Variants of a nanobody designed against a clostridial RelE/RelB antitoxin

Target, the antitoxin of a RelE/RelB toxin-antitoxin system from Clostridia (possibly a single domain): MFTVNATDVRKEWADFINSVVREKPKIIKRTRDYVFVSNIDMIKEMLKAYTFTANVLNEDDGTVTISLNEIDIVVNGKDEDEALNLLVDDMIEYAEDFYNDFQYWYSAPNRREHLPYVLNILLQDNSEGVKKLIKCQRGKN

Starting nanobody (VHH): QLQLVESGGGLVQAGGSMRLSCAASRNIKFMIVGWHRQAPGKQRELVAKITSNSIDYADSVKGRFTISRDNTKNTVYLQMNSLKVEDTAVYYCAAGAHHPKWDYWGQGTQVTVSS

Co-folded model of the target and the binder:
């Protein structure tokens, strides 16, 4: 069954989790609440399109500015490598702030649409994984 | 919840300088932070705001005031130079997730500019 009552899940916890991990997503029903449960790899697949584009600008003073399009984060570093590292650090920090104060950020009009991007950041194992979500652009317009 | 505390206000002679500080109880890097002021009998007005990617000033203070941020201290500053008597007001720090809504406010600090 796609939908399983919470009472049945509690009785058969191990079998339910093994089925969700190994086979397919399920919905837990509790009175008027529905909870979608899936293994992480399937969630990563659902979120794979929520990646980032970043504009790289070489400044006159030799520094590099990188601006992220999907979330309004802008950084400046002494070179492109430093700027990219600063960008990844800010992306992770934002995603953690969003999650740790979820109701506040998710309720803001221009922040709600950040959720799939925030989740995609949080699901990466490390900074290298977050870096792979970014496609840099250099004045091709 | 987020708490904001202003400091640095007081009495200063016209032409002088003063720096206001807004200390936040937690990370405000990704919020919009603004300095507002309210002179007696007037409406509160936005003086300066800082976001992750922009800084904006009211026309009346451009070139004289500078907003800045120290993320290691969760603090936003307003450096006020070339002060005029008309800058006399209670100055408030405010923050929010999006413009123009200001969800968190400090208690304010008085700035008095004497001639």
């Amino acid at each position: 069954m796609f939908t399983v009552n919470a009472t049945d899940v509690r009785k058969e916890w191990a079998d339910f989790i093994n089925s969700v991990v190994r086979e397919k997503p399920k919905i837990i029903k509790r009175t008027r609440d529905y909870v979608f449960v899936s293994n992480i790899d399937m969630i990563k697949e659902m979120l794979k399109a929520y990646t980032f584009t970043a504009n790289v600008l070489n400044e006159d003073d030799g520094t590099v500015t990188i601006s992220l399009n999907e979330i309004d984060i802008v950084v400046n570093g002494k070179d492109e490598d430093e700027a990219l590292n600063l960008l990844v650090d800010d992306m992770i920090e934002y995603a953690e702030d969003f999650y740790n104060d979820f109701q506040y950020w998710y309720s803001a009009p221009n922040r709600r649409e950040h959720l799939p991007y925030v989740l995609n950041i949080l699901l990466q194992d490390n900074s290298e994984g977050v870096k792979k979500l970014i496609k840099c652009q250099r004045g091709k317009n | 919840q987020l708490q904001l505390v202003e400091s640095g206000g007081g009495l200063v002679q016209a032409g002088g300088s003063m720096r206001l500080s807004c200390a936040a109880s937690r990370n405000i890097k990704f919020m919009i932070v603004g300095w507002h002021r309210q002179a007696p009998g007037k409406q509160r007005e936005l003086v300066a705001k800082i976001t992750s990617n922009s800084i904006d000033y009211a026309d009346s203070v451009k070139g004289r005031f500078t907003i800045s941020r120290d993320n290691t201290k969760n603090t936003v500053y307003l450096q006020m130079n070339s002060l005029k008597v008309e800058d006399t007001a209670v100055y408030y720090c405010a923050a929010g997730a999006h413009h123009p809504k200001w969800d968190y406010w400090g208690q304010g600090t008085q700035v008095t500019v004497s001639s």

The site includes acidic helical residues of the target (D90, E93, D97), an aromatic pair (Y104, W105) and a loop running into a strand (D72 to V74). The binder's CDR1 meets the acidic residues and shares the aromatic pair with CDR3, while CDR2 lies by the strand. Numbering is sequential along each chain and follows no antibody scheme. All structures and binding effects are computed estimates that await experimental confirmation. Each mutant is made from and compared with the best design so far, called the working design.

Mutant 1. M31D replaces a CDR1 methionine that rests against target Y104 and W105. The predicted consequence is much worse binding, and the edit is dropped. The mutant cannot be placed reliably on the target. A short, charged aspartate is probably costly to bury against two aromatic rings.

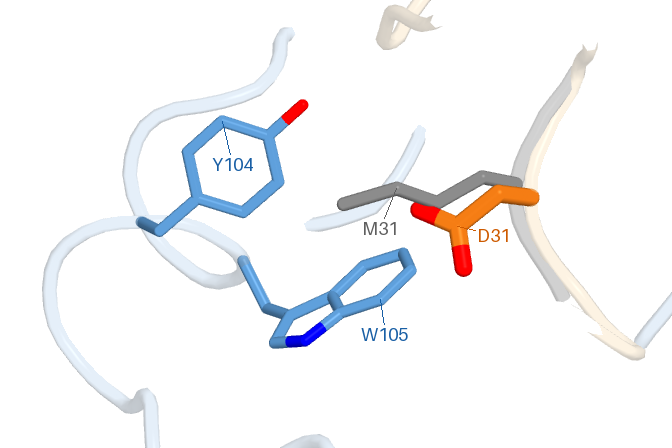
M31D overlaid on the earlier design's pose, with the old side chain in gray, the new one in orange and target Y104 and W105 in blue. Dashes in these pictures mark polar contacts in a single prediction; the discussion ignores those that don't recur across predictions.

Mutant 2. R26V removes a CDR1 arginine that forms a salt bridge with target D101. The computed result is a large setback, so the starting sequence remains the working design. No dependable binding geometry emerges, and the contacts therefore cannot explain the loss. Valine itself may suit this loop poorly.

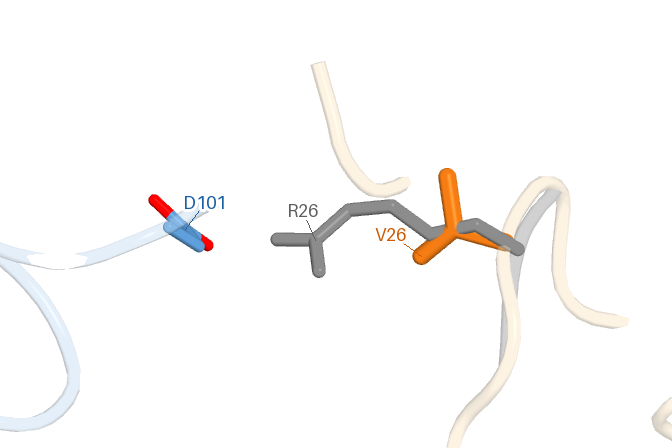
R26V overlaid on the earlier design's pose, near target D101.

Mutant 3. A97L enlarges a CDR3 alanine that touches target Y104 and W105 and makes backbone hydrogen bonds to target Y104 and R111. Against the working design, the mutant is predicted to be a better binder, and the edit is carried forward. The leucine contacts target Y104, W105, A108 and R111, and its backbone bonds to target N110 and R111. Binder F30 also reaches target W105. The larger nonpolar side chain probably fills space that alanine leaves empty.

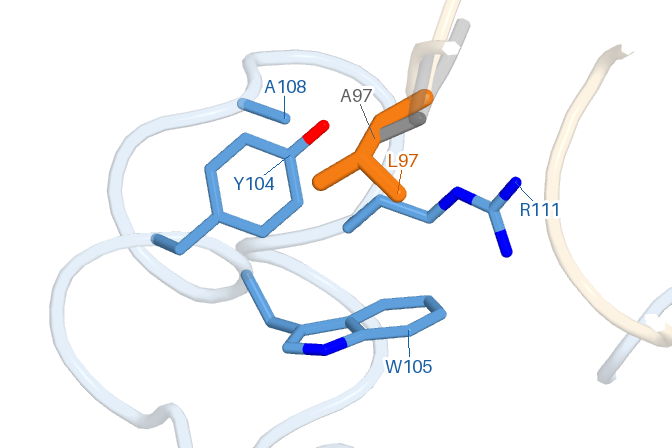
A97L with target Y104, W105, A108 and R111.

Mutant 4. N27V changes a CDR1 asparagine that hydrogen-bonds to target E93 and D97. Following the edit, modelled binding is essentially unaltered, and the asparagine stays. Valine only grazes the two acidic residues. Their hydrogen bonds to asparagine may bring little net benefit, since water can serve as a partner instead.

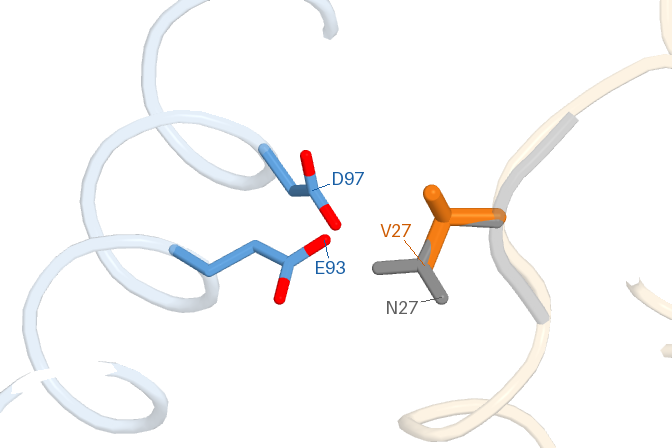
N27V with target E93 and D97.

Mutant 5. H98E replaces a CDR3 histidine lying against target P109 and N110. Predicted binding improves, and the edit joins A97L in the working design. The glutamate keeps the proline contact and hydrogen-bonds to the backbone of target N110, while binder L97 gives up its bond to that residue. The new bond may be the more favorable one, and a negative charge may also suit the neighborhood of target R111.

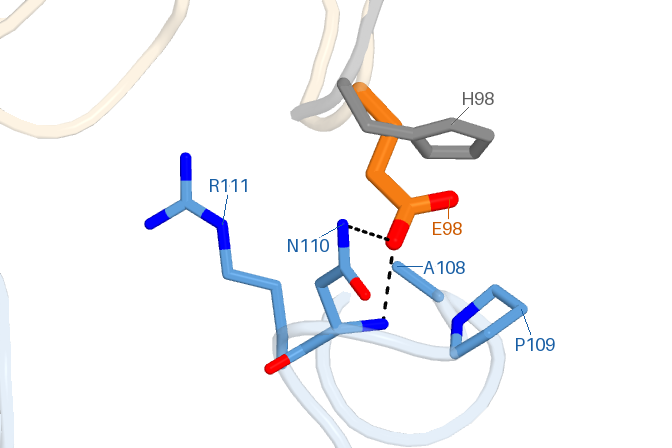
H98E with target A108, P109, N110 and R111.

Mutant 6. S52Q lengthens a CDR2 residue that hydrogen-bonds to the backbone of target D72. The change is computed to be about neutral and is not kept. Glutamine makes only glancing contact with target D72, I73 and V74, and binder F30 loses touch with target W105. Neither lost interaction appears essential.

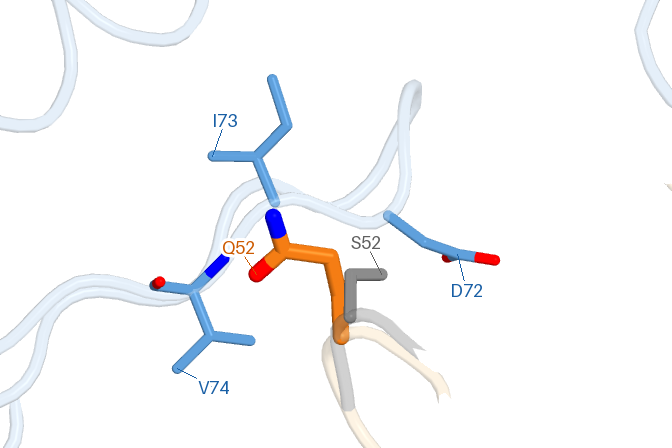
S52Q with target D72, I73 and V74.

Mutant 7. K29Y and G96Q are made together. The CDR1 lysine forms salt bridges with target D90 and E93, and the CDR3 glycine just brushes target Y104. The pair is predicted to give a far poorer binder and is discarded. No trustworthy placement is found. Lost charge pairing or crowding where the glycine sat could be responsible, but the two edits cannot be separated.

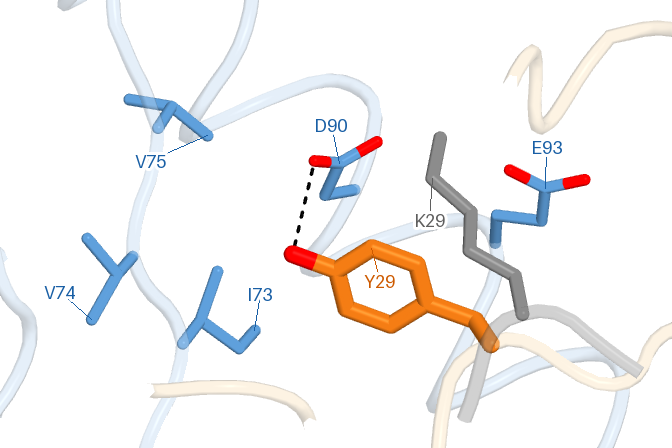
K29Y with target I73, V74, V75, D90 and E93.

Mutant 8. F30L alters a CDR1 phenylalanine that sits among target I73, D90, E93, Y94 and W105, with its backbone bonded to target R111. After this edit, expected binding is greatly reduced, so phenylalanine is retained. Leucine preserves the backbone bond but contacts target I71, D72, I73 and Y94. Binder N27 now leans on target E93 and loses its bond to target D97. The links from binder K29 to target E93 and from binder S52 to target D72 also break. The aromatic ring probably helps seat the binder so that these polar groups can meet.

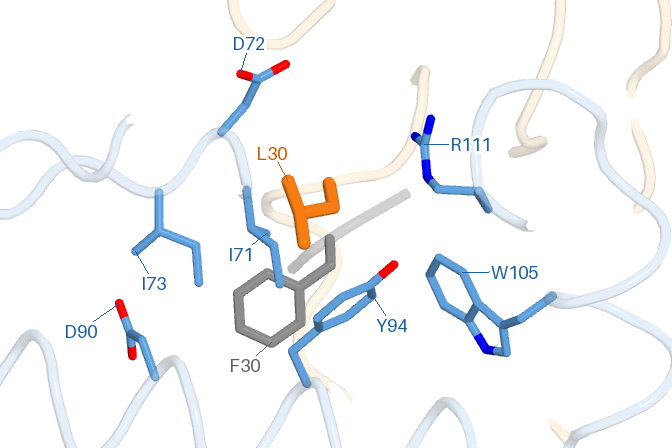
F30L with target I71, D72, I73, D90, Y94, W105 and R111.

Mutant 9. L97R and E98R put adjacent arginines into CDR3. The leucine they displace contacts target Y104, W105, A108 and R111, and the glutamate engages target P109 and N110. The mutant is predicted to associate far less readily, and neither edit is adopted. Its position on the target is unresolved. Lost nonpolar packing and repulsion from target R111 are both plausible causes.

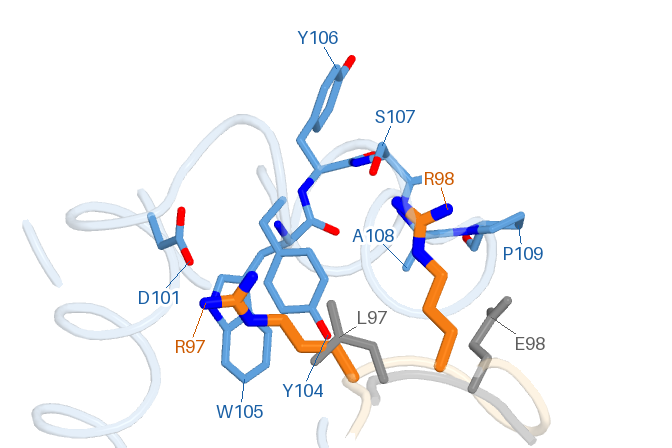
L97R and E98R overlaid on the earlier design's pose, with target D101 and Y104 to P109.

Mutant 10. R26T replaces the CDR1 arginine paired with target D101. Predicted binding holds about level, and the working design is unchanged. Threonine makes no lasting contact with the target, so the salt bridge appears dispensable here. The contrast with R26V may reflect threonine's polarity or the CDR3 edits acquired since, and the contacts do not settle which.

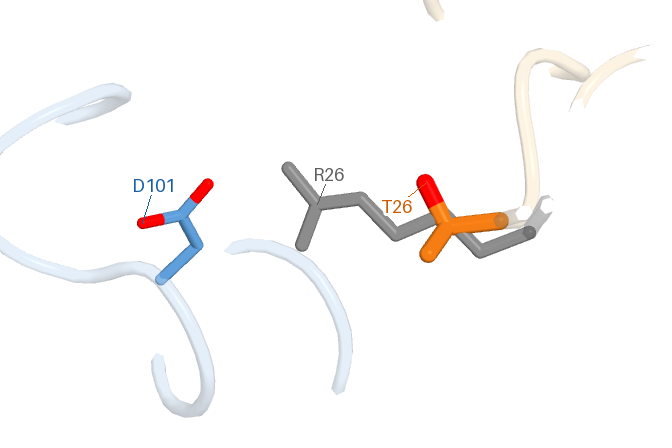
R26T with target D101.

Mutant 11. S52Q and N53S change neighboring CDR2 residues. The original serine bonds to the backbone of target D72, while the asparagine scarcely reaches target D72 and V74. The computed result is an improvement, and both edits enter the working design. Binder Q52 lies against target D72 and I73 and hydrogen-bonds to the backbone of target V74. Binder S53 bonds to target D72 through both backbone and side chain, while binder F30 loses its contact with target W105. Since S52Q alone is about neutral, the smaller neighbor may let glutamine settle against the strand, although N53S could also help independently.

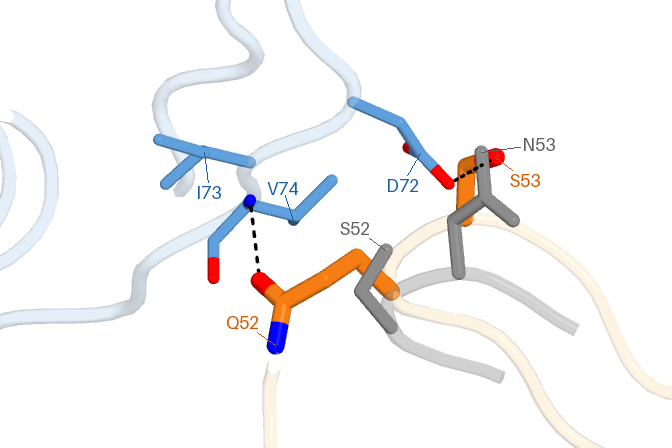
S52Q and N53S with target D72, I73 and V74.

Mutant 12. Q52L and L97K replace the CDR2 glutamine along target D72 to V74 and the CDR3 leucine beside target Y104, W105, A108 and R111. Relative to the working design, binding is predicted to be far weaker, and both edits are set aside. Binder L52 touches only target I73, and binder S53 loses its backbone bond to target D72. The lysine lies along target Y104, W105, S107 and A108, with backbone bonds to target Y104 and R111. The missing CDR2 hydrogen bonds, a charge in a largely nonpolar spot, or both may account for the decline.

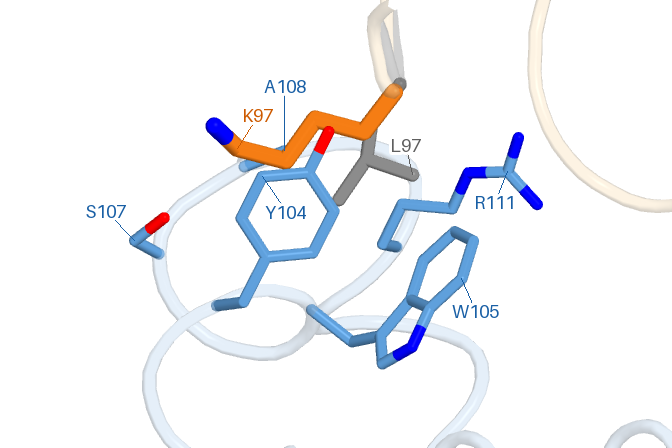
L97K with target Y104, W105, S107, A108 and R111.

Mutant 13. Y104F removes the hydroxyl from a binder CDR3 tyrosine that rests on the target's identically numbered Y104. Modelled binding is little altered, and tyrosine stays. Phenylalanine makes the same contact, which suggests that the hydroxyl contributes little.

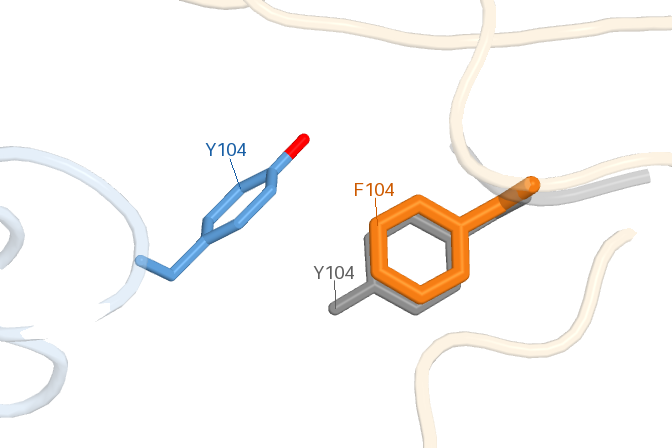
Binder Y104F with target Y104.

Mutant 14. L97N and E98G replace the CDR3 residues that together cover target Y104, W105 and A108 to R111. The mutant is expected to associate much less readily and is not carried forward. Asparagine touches and hydrogen-bonds to target R111 alone, and glycine has no persistent partner. Binder M31 also parts from target Y104 and W105, and binder Q52 from target D72. The original pair thus seems to support contacts in the other loops.

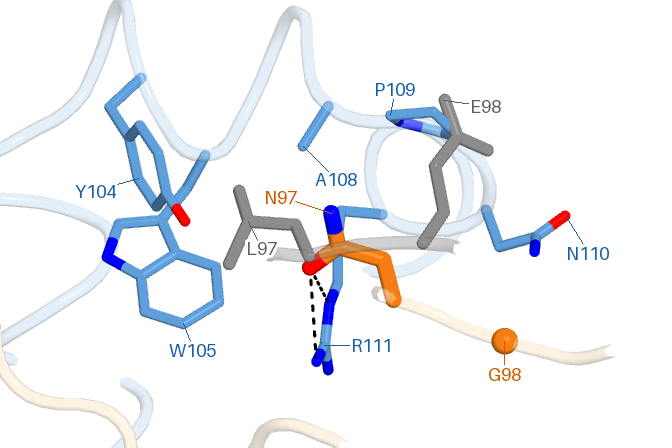
L97N and E98G with target Y104, W105 and A108 to R111.

Mutant 15. F30Y adds a hydroxyl to the CDR1 ring that contacts target I73, D90, E93 and Y94. The predicted effect is about neutral, and phenylalanine remains. Tyrosine preserves those contacts and the backbone bond to target R111, and adds hydrogen bonds to target D90 and E93. These may only repay the cost of stripping water from the polar groups.

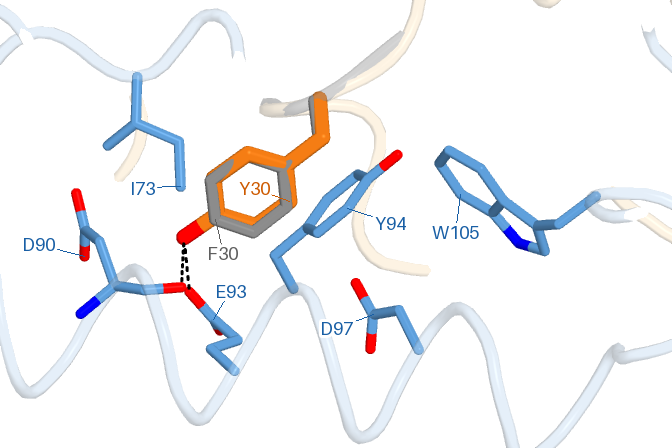
F30Y with target I73, D90, E93, Y94, D97 and W105.

The best design of the series carries S52Q, N53S, A97L and H98E. Its interface is modelled with confidence, and it is predicted to bind far better than the starting nanobody.

Final sequence: QLQLVESGGGLVQAGGSMRLSCAASRNIKFMIVGWHRQAPGKQRELVAKITQSSIDYADSVKGRFTISRDNTKNTVYLQMNSLKVEDTAVYYCAAGLEHPKWDYWGQGTQVTVSS

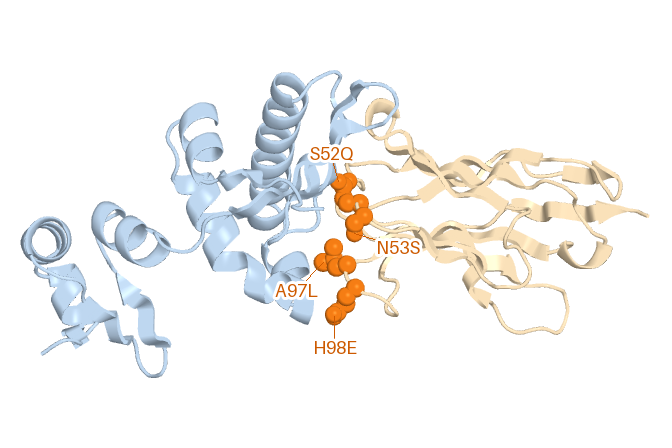
The final complex, with the target in pale blue, the binder in pale orange and side chains that differ from the start as orange spheres.

The predictions favor a nonpolar core with polar contacts around it. In the binder, this means an aromatic ring at position 30 against target I73 and Y94, and hydrophobic M31 and L97 against target Y104 and W105. They also favor binder E98 beside target P109 and N110, and binder Q52 together with S53 to hydrogen-bond along target D72 to V74. Binder K29 complements target D90 and E93, though its own contribution is not isolated.

The binder edits R26T, N27V, F30Y and Y104F are tolerated without predicted gain. The predictions disfavor aspartate at binder position 31, leucine at 30 and valine at 26, as well as K29Y combined with G96Q. They also disfavor every tested pair of edits that exchanges binder L97 for a charged or polar residue.